# Nanobody design against a DUF6916 domain-containing protein

The target was a DUF6916 domain-containing protein from Anaerolineae.

Target sequence: MDTLDQLEMADFAGHLNESFAVQLTDGDAYALELIEVSELSRPPDQPGRQPFALIFRNARTDAYLAQATHLLTHEDLGSLSLFLVPLGPQQDGMHYEALFT

Starting nanobody, numbered sequentially along the chain: QVKLQQSGGGLVQPGGSLRLSCAASESIYSIYVGGWYRQAPGNQRELVATITSRGRTNYADSVKGRFTISRDNAKNTVYLQMNNLEPGDTAVYYCNLHLLDDGDIIKIYWGQGTQVTVSS

This is the structural model for those sequences.
């Protein structure tokens, strides 16, 4: 079952500021807060889902997730395998982007 | 438990050269990003150079063309070759390594600092 293809921006918008747990290979805890859900431009002649971006945050700035696909879990959304790109440290912590295209 | 070992530095005349080294102590870590920063007395710490795992480099404008950052992945070491040194390069130089082990987390470590003094 490929649930990522079925998800829309609205499925995440109701979960702003909610925590997603990241499953690490060593079993340590790492949590991401969803802080932004934004619509992306779609080429005018491309059918399909409206593209969108998620921005996640973790408060630590002395460590961050490697750029890779990570397994995230959320109480309502279940398990999601998301490719996360670290965007560099910000004032409020490390930000990560996931794209749905 | 991870220690960064900086070496090099010292006193040099203007126009001279120095090479700084920074090595991670344990071989299970790889360098995701390496970098050098410097701090002169009374100033904020400033970026000098960075190098990514794929070898992409970035330099402060004040050192472009004179300094070269490089890495040796087999030795888990980052270098800063400093040529044509000027008195304004006088500072404590800190290496900054982003280290990845077998896990999913990159951790950021700072070296102890190495004094570089350029004087006539």
């Amino acid at each position: 079952m490929d649930t990522l293809d079925q998800l829309e921006m609205a499925d995440f918008a109701g979960h702003l500021n909610e925590s997603f747990a990241v499953q690490l290979t060593d079993g340590d805890a790492y949590a991401l807060e969803l802080i932004e859900v934004s619509e992306l431009s779609r080429p005018p002649d491309q059918p399909g889902r409206q593209p969108f971006a998620l921005i996640f945050r973790n408060a630590r700035t002395d460590a961050y997730l490697a750029q890779a696909t990570h397994l995230l879990t959320h109480e309502d959304l279940g398990s999601l395998s998301l490719f996360l790109v670290p965007l560099g440290p910000q004032q409020d912590g490390m930000h990560y982007e996931a794209l749905f295209t | 438990q991870v220690k960064l070992q900086q070496s090099g530095g010292g006193l040099v005349q203007p126009g001279g050269s120095l090479r700084l080294s920074c090595a991670a102590s344990e071989s299970i870590y790889s360098i995701y990003v390496g970098g050098w920063y410097r701090q002169a007395p009374g100033n904020q710490r400033e970026l000098v150079a960075t190098i990514t795992s794929r070898g992409r480099t970035n330099y402060a404008d004040s050192v472009k063309g004179r300094f070269t950052i490089s890495r040796d992945n087999a030795k888990n070491t980052v270098y800063l070759q400093m040529n044509n040194l000027e008195p304004g390069d006088t500072a404590v130089y800190y290496c900054n390594l982003h280290l990845l082990d077998d896990g999913d987390i990159i951790k950021i470590y700072w070296g102890q600092g190495t004094q570089v003094t350029v004087s006539s």

Nothing was measured in a lab: all structures and outcomes came from computational prediction.

## Step 1: D101Y and K107Y

D101Y and K107Y, both in the binder's CDR3 loop, were predicted to improve binding, and the variant became the parent sequence. Lys107 had only grazed target Asp62 and Ala63, whereas Tyr107 packed on Ala63, a small side chain that a flat ring can cover. Position 101 made no steady contact before or after, though it may have contributed by shedding its negative charge.

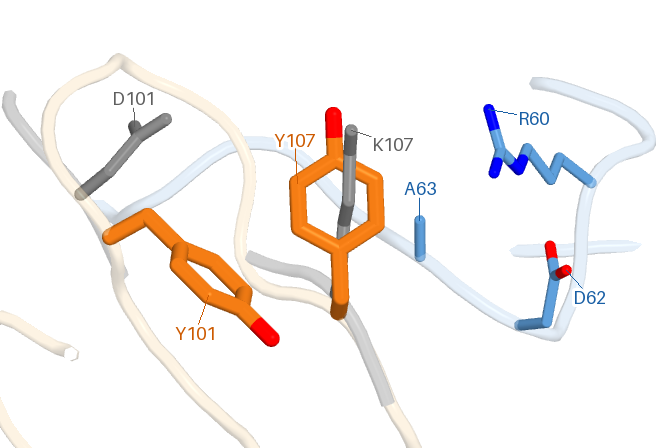
K107Y and D101Y with target Arg60, Asp62 and Ala63, showing old side chains in gray, new ones in orange and target residues in blue. Here and below, any dashes link polar atoms that lie close in one sampled model; the text counts only contacts that most of the models share.

## Step 2: G103K and Y107W

With G103K and Y107W, the modelled interaction got weaker, so the parent sequence stayed. Lys103, like the glycine, barely reached the target. Trp107 kept the packing on target Ala63 and extended it to Arg60, but binder Asp102 now lay close to target Asp26. Repulsion between those acids may have outweighed the larger ring's extra contact.

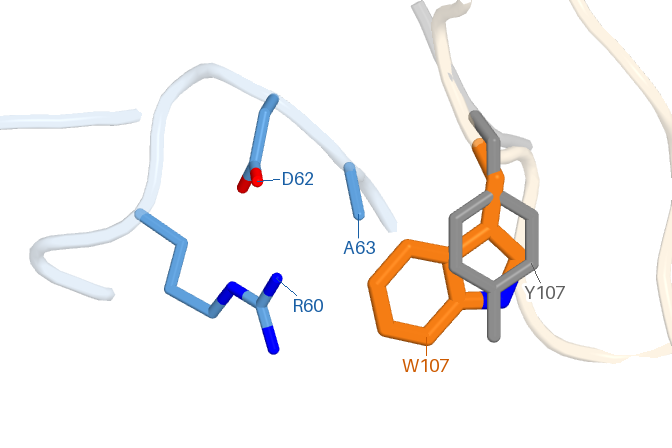
Y107W beside target Arg60, Asp62 and Ala63.

## Step 3: D104F and I108H

The pair D104F and I108H ranked far worse and was dropped. Binder Asp104 had hydrogen-bonded to target Thr25 and packed on it and Leu24, while Ile108 had packed on target Asp62 and Tyr64. Both also made backbone hydrogen bonds, to target Ala66 and Asp62 respectively. The variant could not be placed with confidence, so its contacts were unknown and neither substitution could be singled out.

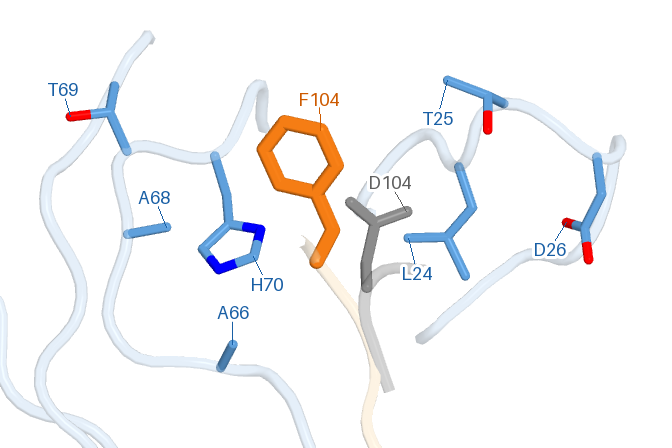
D104F among target residues including Leu24, Thr25, Ala66 and His70.

## Step 4: G103V and Y107M

G103V and Y107M gave weaker predicted binding and were not kept. Val103 only brushed target Thr25 and Ala66, adding little over glycine. Met107 packed on target Ala63 as the tyrosine had, so the contacts did not explain the loss. A flexible chain may have been a poorer cover than a ring, or the loop may have needed glycine's backbone freedom.

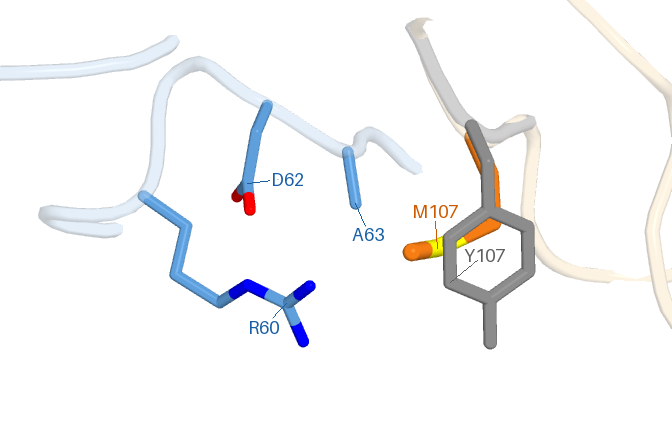
Y107M near target Arg60, Asp62 and Ala63.

## Step 5: I105L and I108T

Combining I105L with I108T was predicted to be damaging, leaving the parent sequence in place. Leu105 met the same hydrophobic patch as the isoleucine: target Leu24, Tyr30, Tyr64 and Leu65. Thr108 kept the backbone hydrogen bond to target Asp62 and the contact with Tyr64, but no longer packed on Asp62. Its smaller, more polar side chain was one plausible cause.

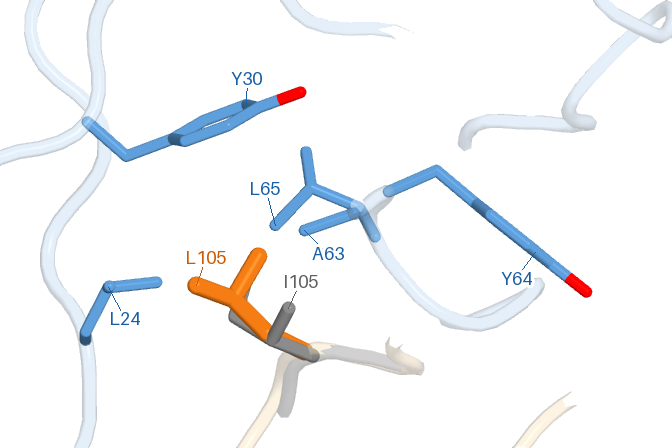
I105L with target Leu24, Tyr30, Ala63, Tyr64 and Leu65.

## Step 6: I105F and I106L

I105F together with I106L ranked worse and was set aside. Phe105 retained the isoleucine's contacts and added target Ala63. Leu106, like Ile106, bonded to the backbone of target Tyr64 and packed on Tyr64 and Ala66. No lost contact accounted for the result. This stretch of CDR3 paired with a target strand, and it may have missed the beta-branched isoleucines, which favor an extended backbone.

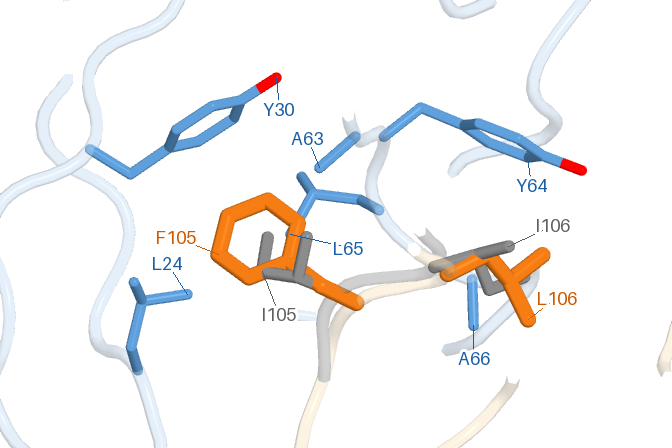
I105F and I106L with target Leu24, Tyr30 and Ala63 to Ala66.

## Step 7: Y107I and I108L

After Y107I and I108L, predicted binding was much weaker, and the parent sequence was retained. Ile107 only skimmed target Asp62 and Ala63, giving up the tyrosine's packing, while Leu108 reproduced the contacts of Ile108. New packing of binder Tyr101 on target Asp26 and binder Asp102 on target Thr25 did not compensate. The contacts pointed toward the missing ring, although the substitutions were not tested separately.

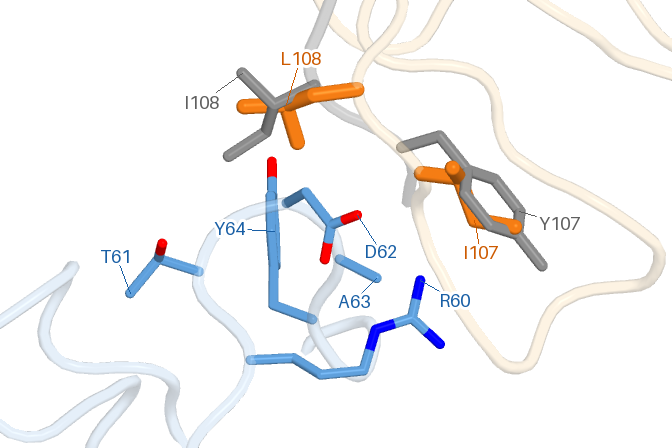
I108L and Y107I along target Arg60 to Tyr64.

## Step 8: D104V and I106F

D104V and I106F made the modelled interaction stronger, and both were carried forward. Val104 gave up the aspartate's contacts with target Leu24 and Thr25, but kept the backbone bond to Ala66 and packed on His70. Phe106 added target Leu65 to the existing contacts with Tyr64 and Ala66. Binder Tyr101 now hydrogen-bonded to target Thr25 and packed on Asp26, and binder Ile105 reached target Ala63. Broader nonpolar packing and one less acid near Asp26 may both have helped.

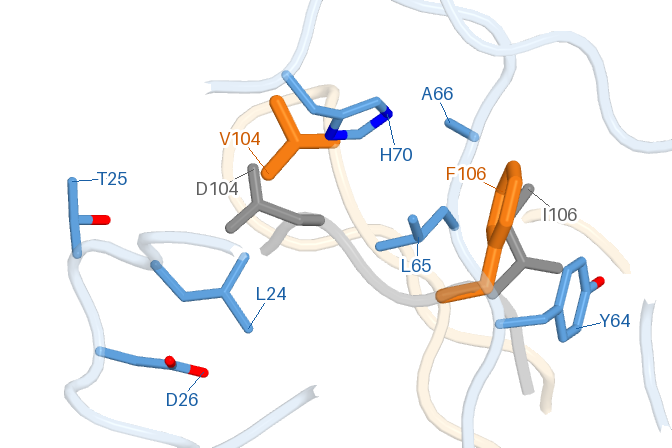
D104V and I106F with target Leu24 to Asp26, Tyr64 to Ala66 and His70.

## Step 9: Y101N and F106I

Y101N and F106I were predicted to impair binding severely and were discarded. Asn101 had no steady contact, whereas the tyrosine had engaged target Thr25 and Asp26. Ile106 held on to target Tyr64 and Ala66, but both it and binder Ile105 lost target Leu65. The shorter side chains seemed to loosen the loop in two places at once.

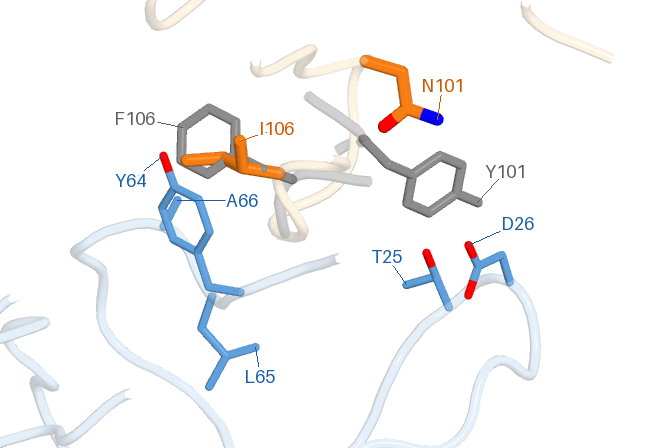
F106I and Y101N with target Thr25, Asp26, Tyr64, Leu65 and Ala66.

## Step 10: Y101N and Y107W

Pairing Y101N with Y107W ranked far worse, so the parent sequence stood. Asn101 hydrogen-bonded to target Asp26, replacing the tyrosine's packing there and its bond to Thr25. In the parent sequence, binder Tyr107 now hydrogen-bonded to target Asp26 and Asp28. Trp107 still packed on target Asp28 and Ala63 and added Arg60, but made neither bond, suggesting that tyrosine's hydroxyl suited this acidic loop better than extra bulk.

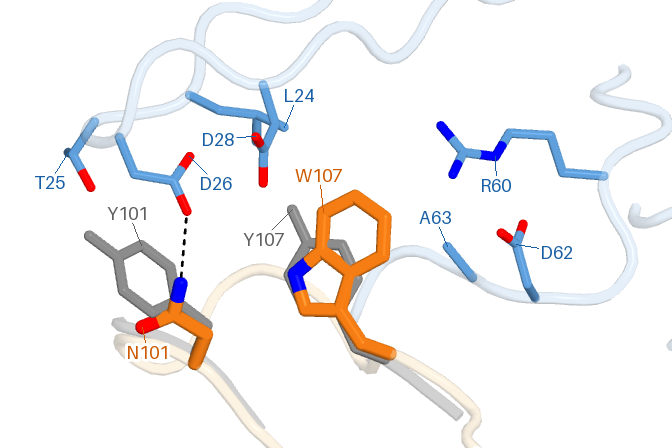
Y107W and Y101N with target residues including Thr25, Asp26, Asp28, Arg60 and Ala63.

## Step 11: H98V and I105F

For H98V with I105F, the modelled interaction got much weaker, and neither was kept. Binder His98 had packed on and hydrogen-bonded to target Tyr64, while Ile105 had filled the hydrophobic patch around target Leu24. No reliable binding arrangement emerged for the variant. Phe105 had still docked in step 6, on a different parent sequence, which hinted that losing the histidine's ring and hydrogen bond mattered.

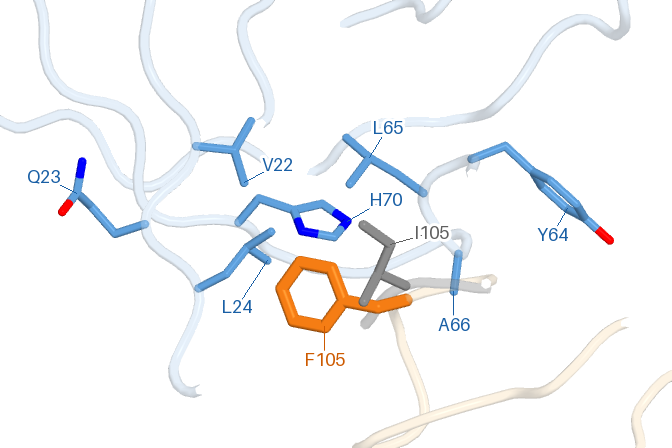
I105F, with the variant overlaid on the earlier design's pose, near target Leu24, Tyr64, Leu65 and His70.

## Step 12: Y101L and F106L

Y101L and F106L led to weaker predicted binding and were not adopted. Leu101 packed on target Asp26 but had no hydroxyl to bond with Thr25. Leu106 kept target Tyr64 and Ala66 but lost Leu65. The changes spread along the loop: binder Val104 left target His70, binder Ile105 left target Leu65, and binder Tyr107 lost its bond to target Asp28.

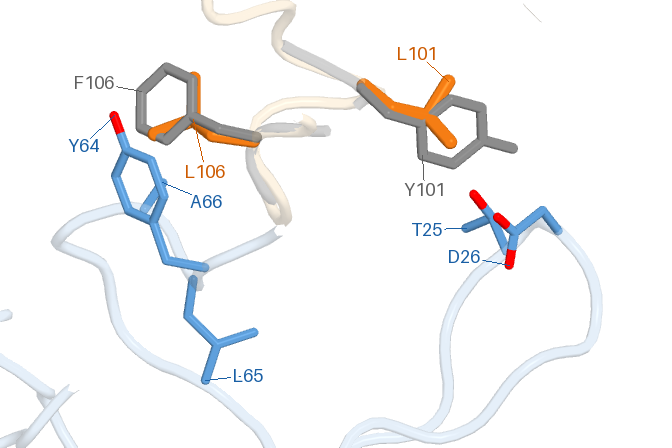
F106L and Y101L with target Thr25, Asp26 and Tyr64 to Ala66.

## Step 13: Y101T and G103V

The variant carrying Y101T and G103V ranked worse and did not replace the parent sequence. Thr101 lost the tyrosine's hold on target Thr25 and Asp26. Val103 packed on Asp26 instead, where the glycine had only grazed target Ala66 and Ala68. Binder Ile105 and Phe106 lost target Leu24 and Leu65 respectively, suggesting that the loop had shifted away from the hydrophobic patch.

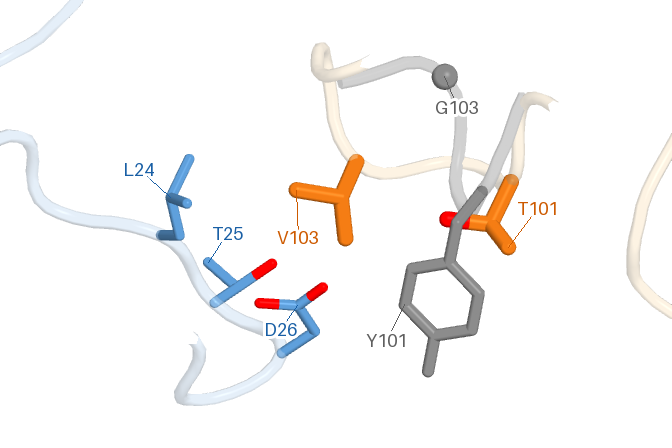
G103V and Y101T near target Leu24, Thr25 and Asp26, with the old binder overlaid on the new pose.

## Step 14: S53L and F106V

S53L, in CDR2, and F106V were predicted to be advantageous, giving a new parent sequence. Position 53 had no steady contact with either side chain. Val106 lost target Leu65 but kept Ala66 and both the packing and backbone bond to Tyr64. Binder Tyr32, in CDR1, now packed on target Tyr64 and Ala66 and bonded to the backbone of Gln67, perhaps because the smaller valine made room. The gain came despite binder Tyr101 losing target Thr25 and Asp26, and binder Val104 losing target His70.

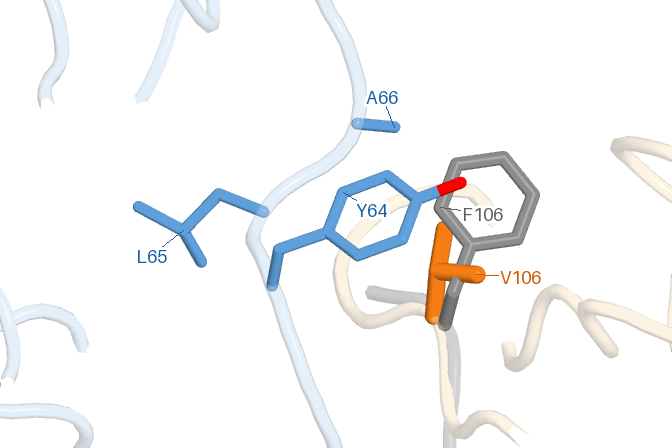
F106V beside target Tyr64, Leu65 and Ala66.

## Step 15: V104L and I105G

Introducing V104L and I105G was predicted to impair binding, and both were dropped. Leu104 kept the backbone bond to target Ala66 and regained His70. Gly105, having no side chain, lost the packing on target Leu24, Tyr30 and Tyr64, which probably left that patch poorly filled. Binder Asp102 also lost target Thr25. New contacts from binder Tyr101 and Tyr107 did not make up the difference.

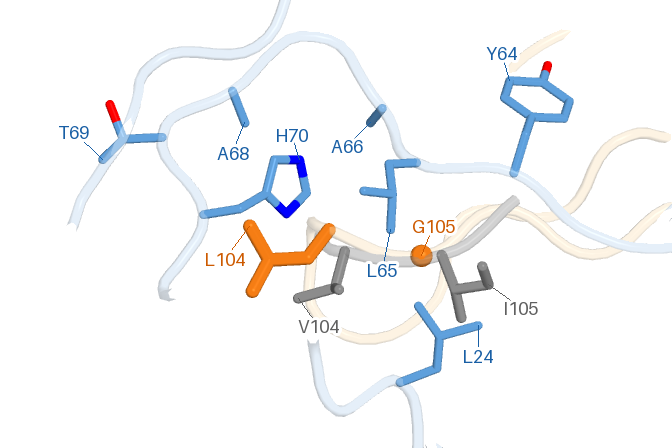
V104L and I105G with target residues including Leu24, Tyr64, Ala66 and His70.

## Step 16: S30T and R54N

With S30T in CDR1 and R54N in CDR2, predicted binding was stronger, and this became the parent sequence. Neither position touched the target steadily before or after, so any effect was presumably indirect. Binder Tyr101, Val104 and Ile105 regained packing on target Asp26, His70 and Ala63 respectively. Meanwhile, binder Tyr32 lost target Ala66 and Gln67, and binder Asp102 stopped packing on target Thr25. These exchanges gave no clear explanation.

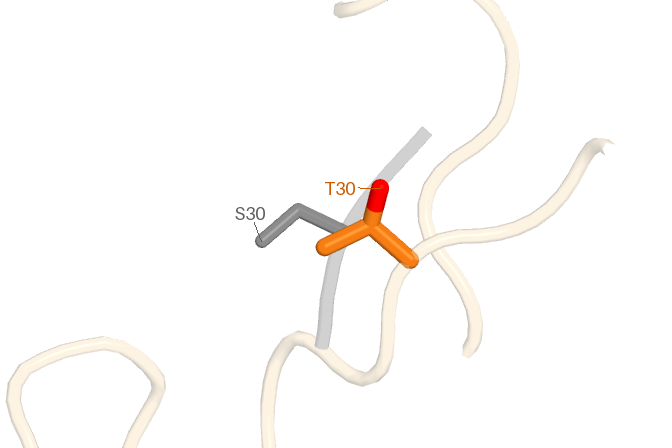
S30T, with no target residue close enough to be drawn.

## Step 17: Y101D and V106I

Y101D and V106I, both returns to starting residues, ranked far worse and were not kept. Asp101 put a negative charge beside target Asp26, where the tyrosine had packed, making repulsion a likely contributor. Ile106 kept target Tyr64 and added Ala66, but binder Tyr32 lost Tyr64. Binder Ile105 also left target Ala63, and binder Tyr107 lost its bond to target Asp26.

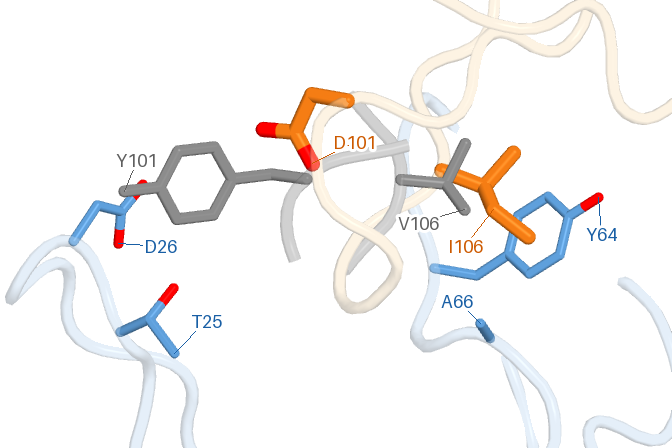
V106I and Y101D with target Thr25, Asp26, Tyr64 and Ala66.

## Step 18: Y32M and Y107N

Y32M plus Y107N was predicted to be highly damaging, so the parent sequence remained. Met32 made no steady contact, whereas the tyrosine had packed on target Tyr64. Asn107, though polar, seemed too short to replace the tyrosine's bonds to target Asp26 and Asp28, and only grazed Arg60, Asp62 and Ala63. Binder Tyr101, Asp102 and Ile105 lost contacts as well.

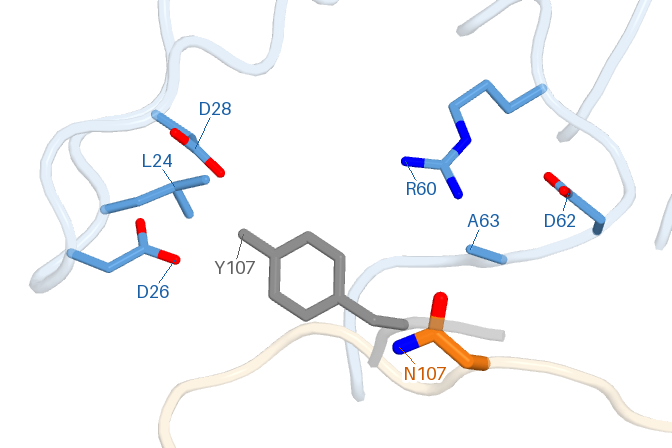
Y107N with target residues including Asp26, Asp28, Arg60 and Ala63.

## Final design

The best design came from step 16 and carried S30T, S53L, R54N, D101Y, D104V, I106V and K107Y. It ranked far better than the start, and its interface was predicted with confidence.

Final sequence: QVKLQQSGGGLVQPGGSLRLSCAASESIYTIYVGGWYRQAPGNQRELVATITLNGRTNYADSVKGRFTISRDNAKNTVYLQMNNLEPGDTAVYYCNLHLLYDGVIVYIYWGQGTQVTVSS

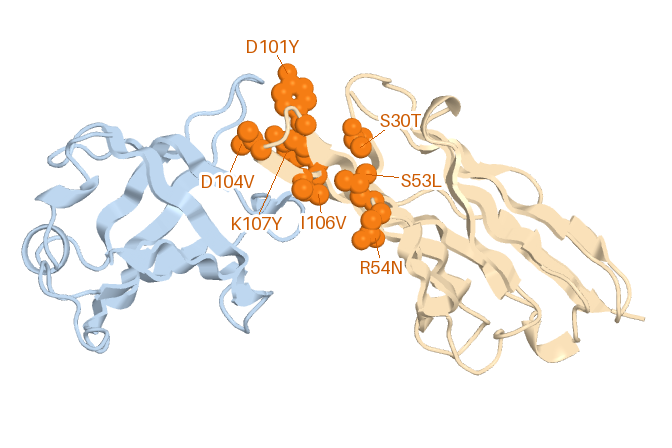
The whole final complex, with the target in pale blue, the binder in pale orange and side chains that differ from the start as orange spheres.

## What the predictions favored

Because substitutions came in pairs, single-position preferences were inferences. The predictions favored a CDR3 lying along a target strand, with binder positions 104, 106 and 108 making backbone hydrogen bonds to target Ala66, Tyr64 and Asp62. Beta-branched hydrophobic side chains suited this stretch: Val104 against target His70, Ile105 on the patch of target Leu24, Tyr30, Ala63 and Leu65, and Val106 and Ile108 on target Tyr64. Phenylalanine at 106 also appeared in an improved design. Binder Tyr32 and His98 added ring contacts to target Tyr64, with His98 also hydrogen-bonding to it.

The target's acidic loop was best met by tyrosines. Binder Tyr101 packed on target Asp26, and binder Tyr107 bonded to target Asp26 and Asp28 while covering Ala63. Binder Asp102 supplied a hydrogen bond to target Thr25.

The predictions argued against bringing an acid close to target Asp26, exchanging either CDR3 tyrosine, enlarging binder Gly103, or replacing binder His98, Ile105 or Ile108. Extra contacts from a larger side chain did not by themselves mean stronger predicted binding.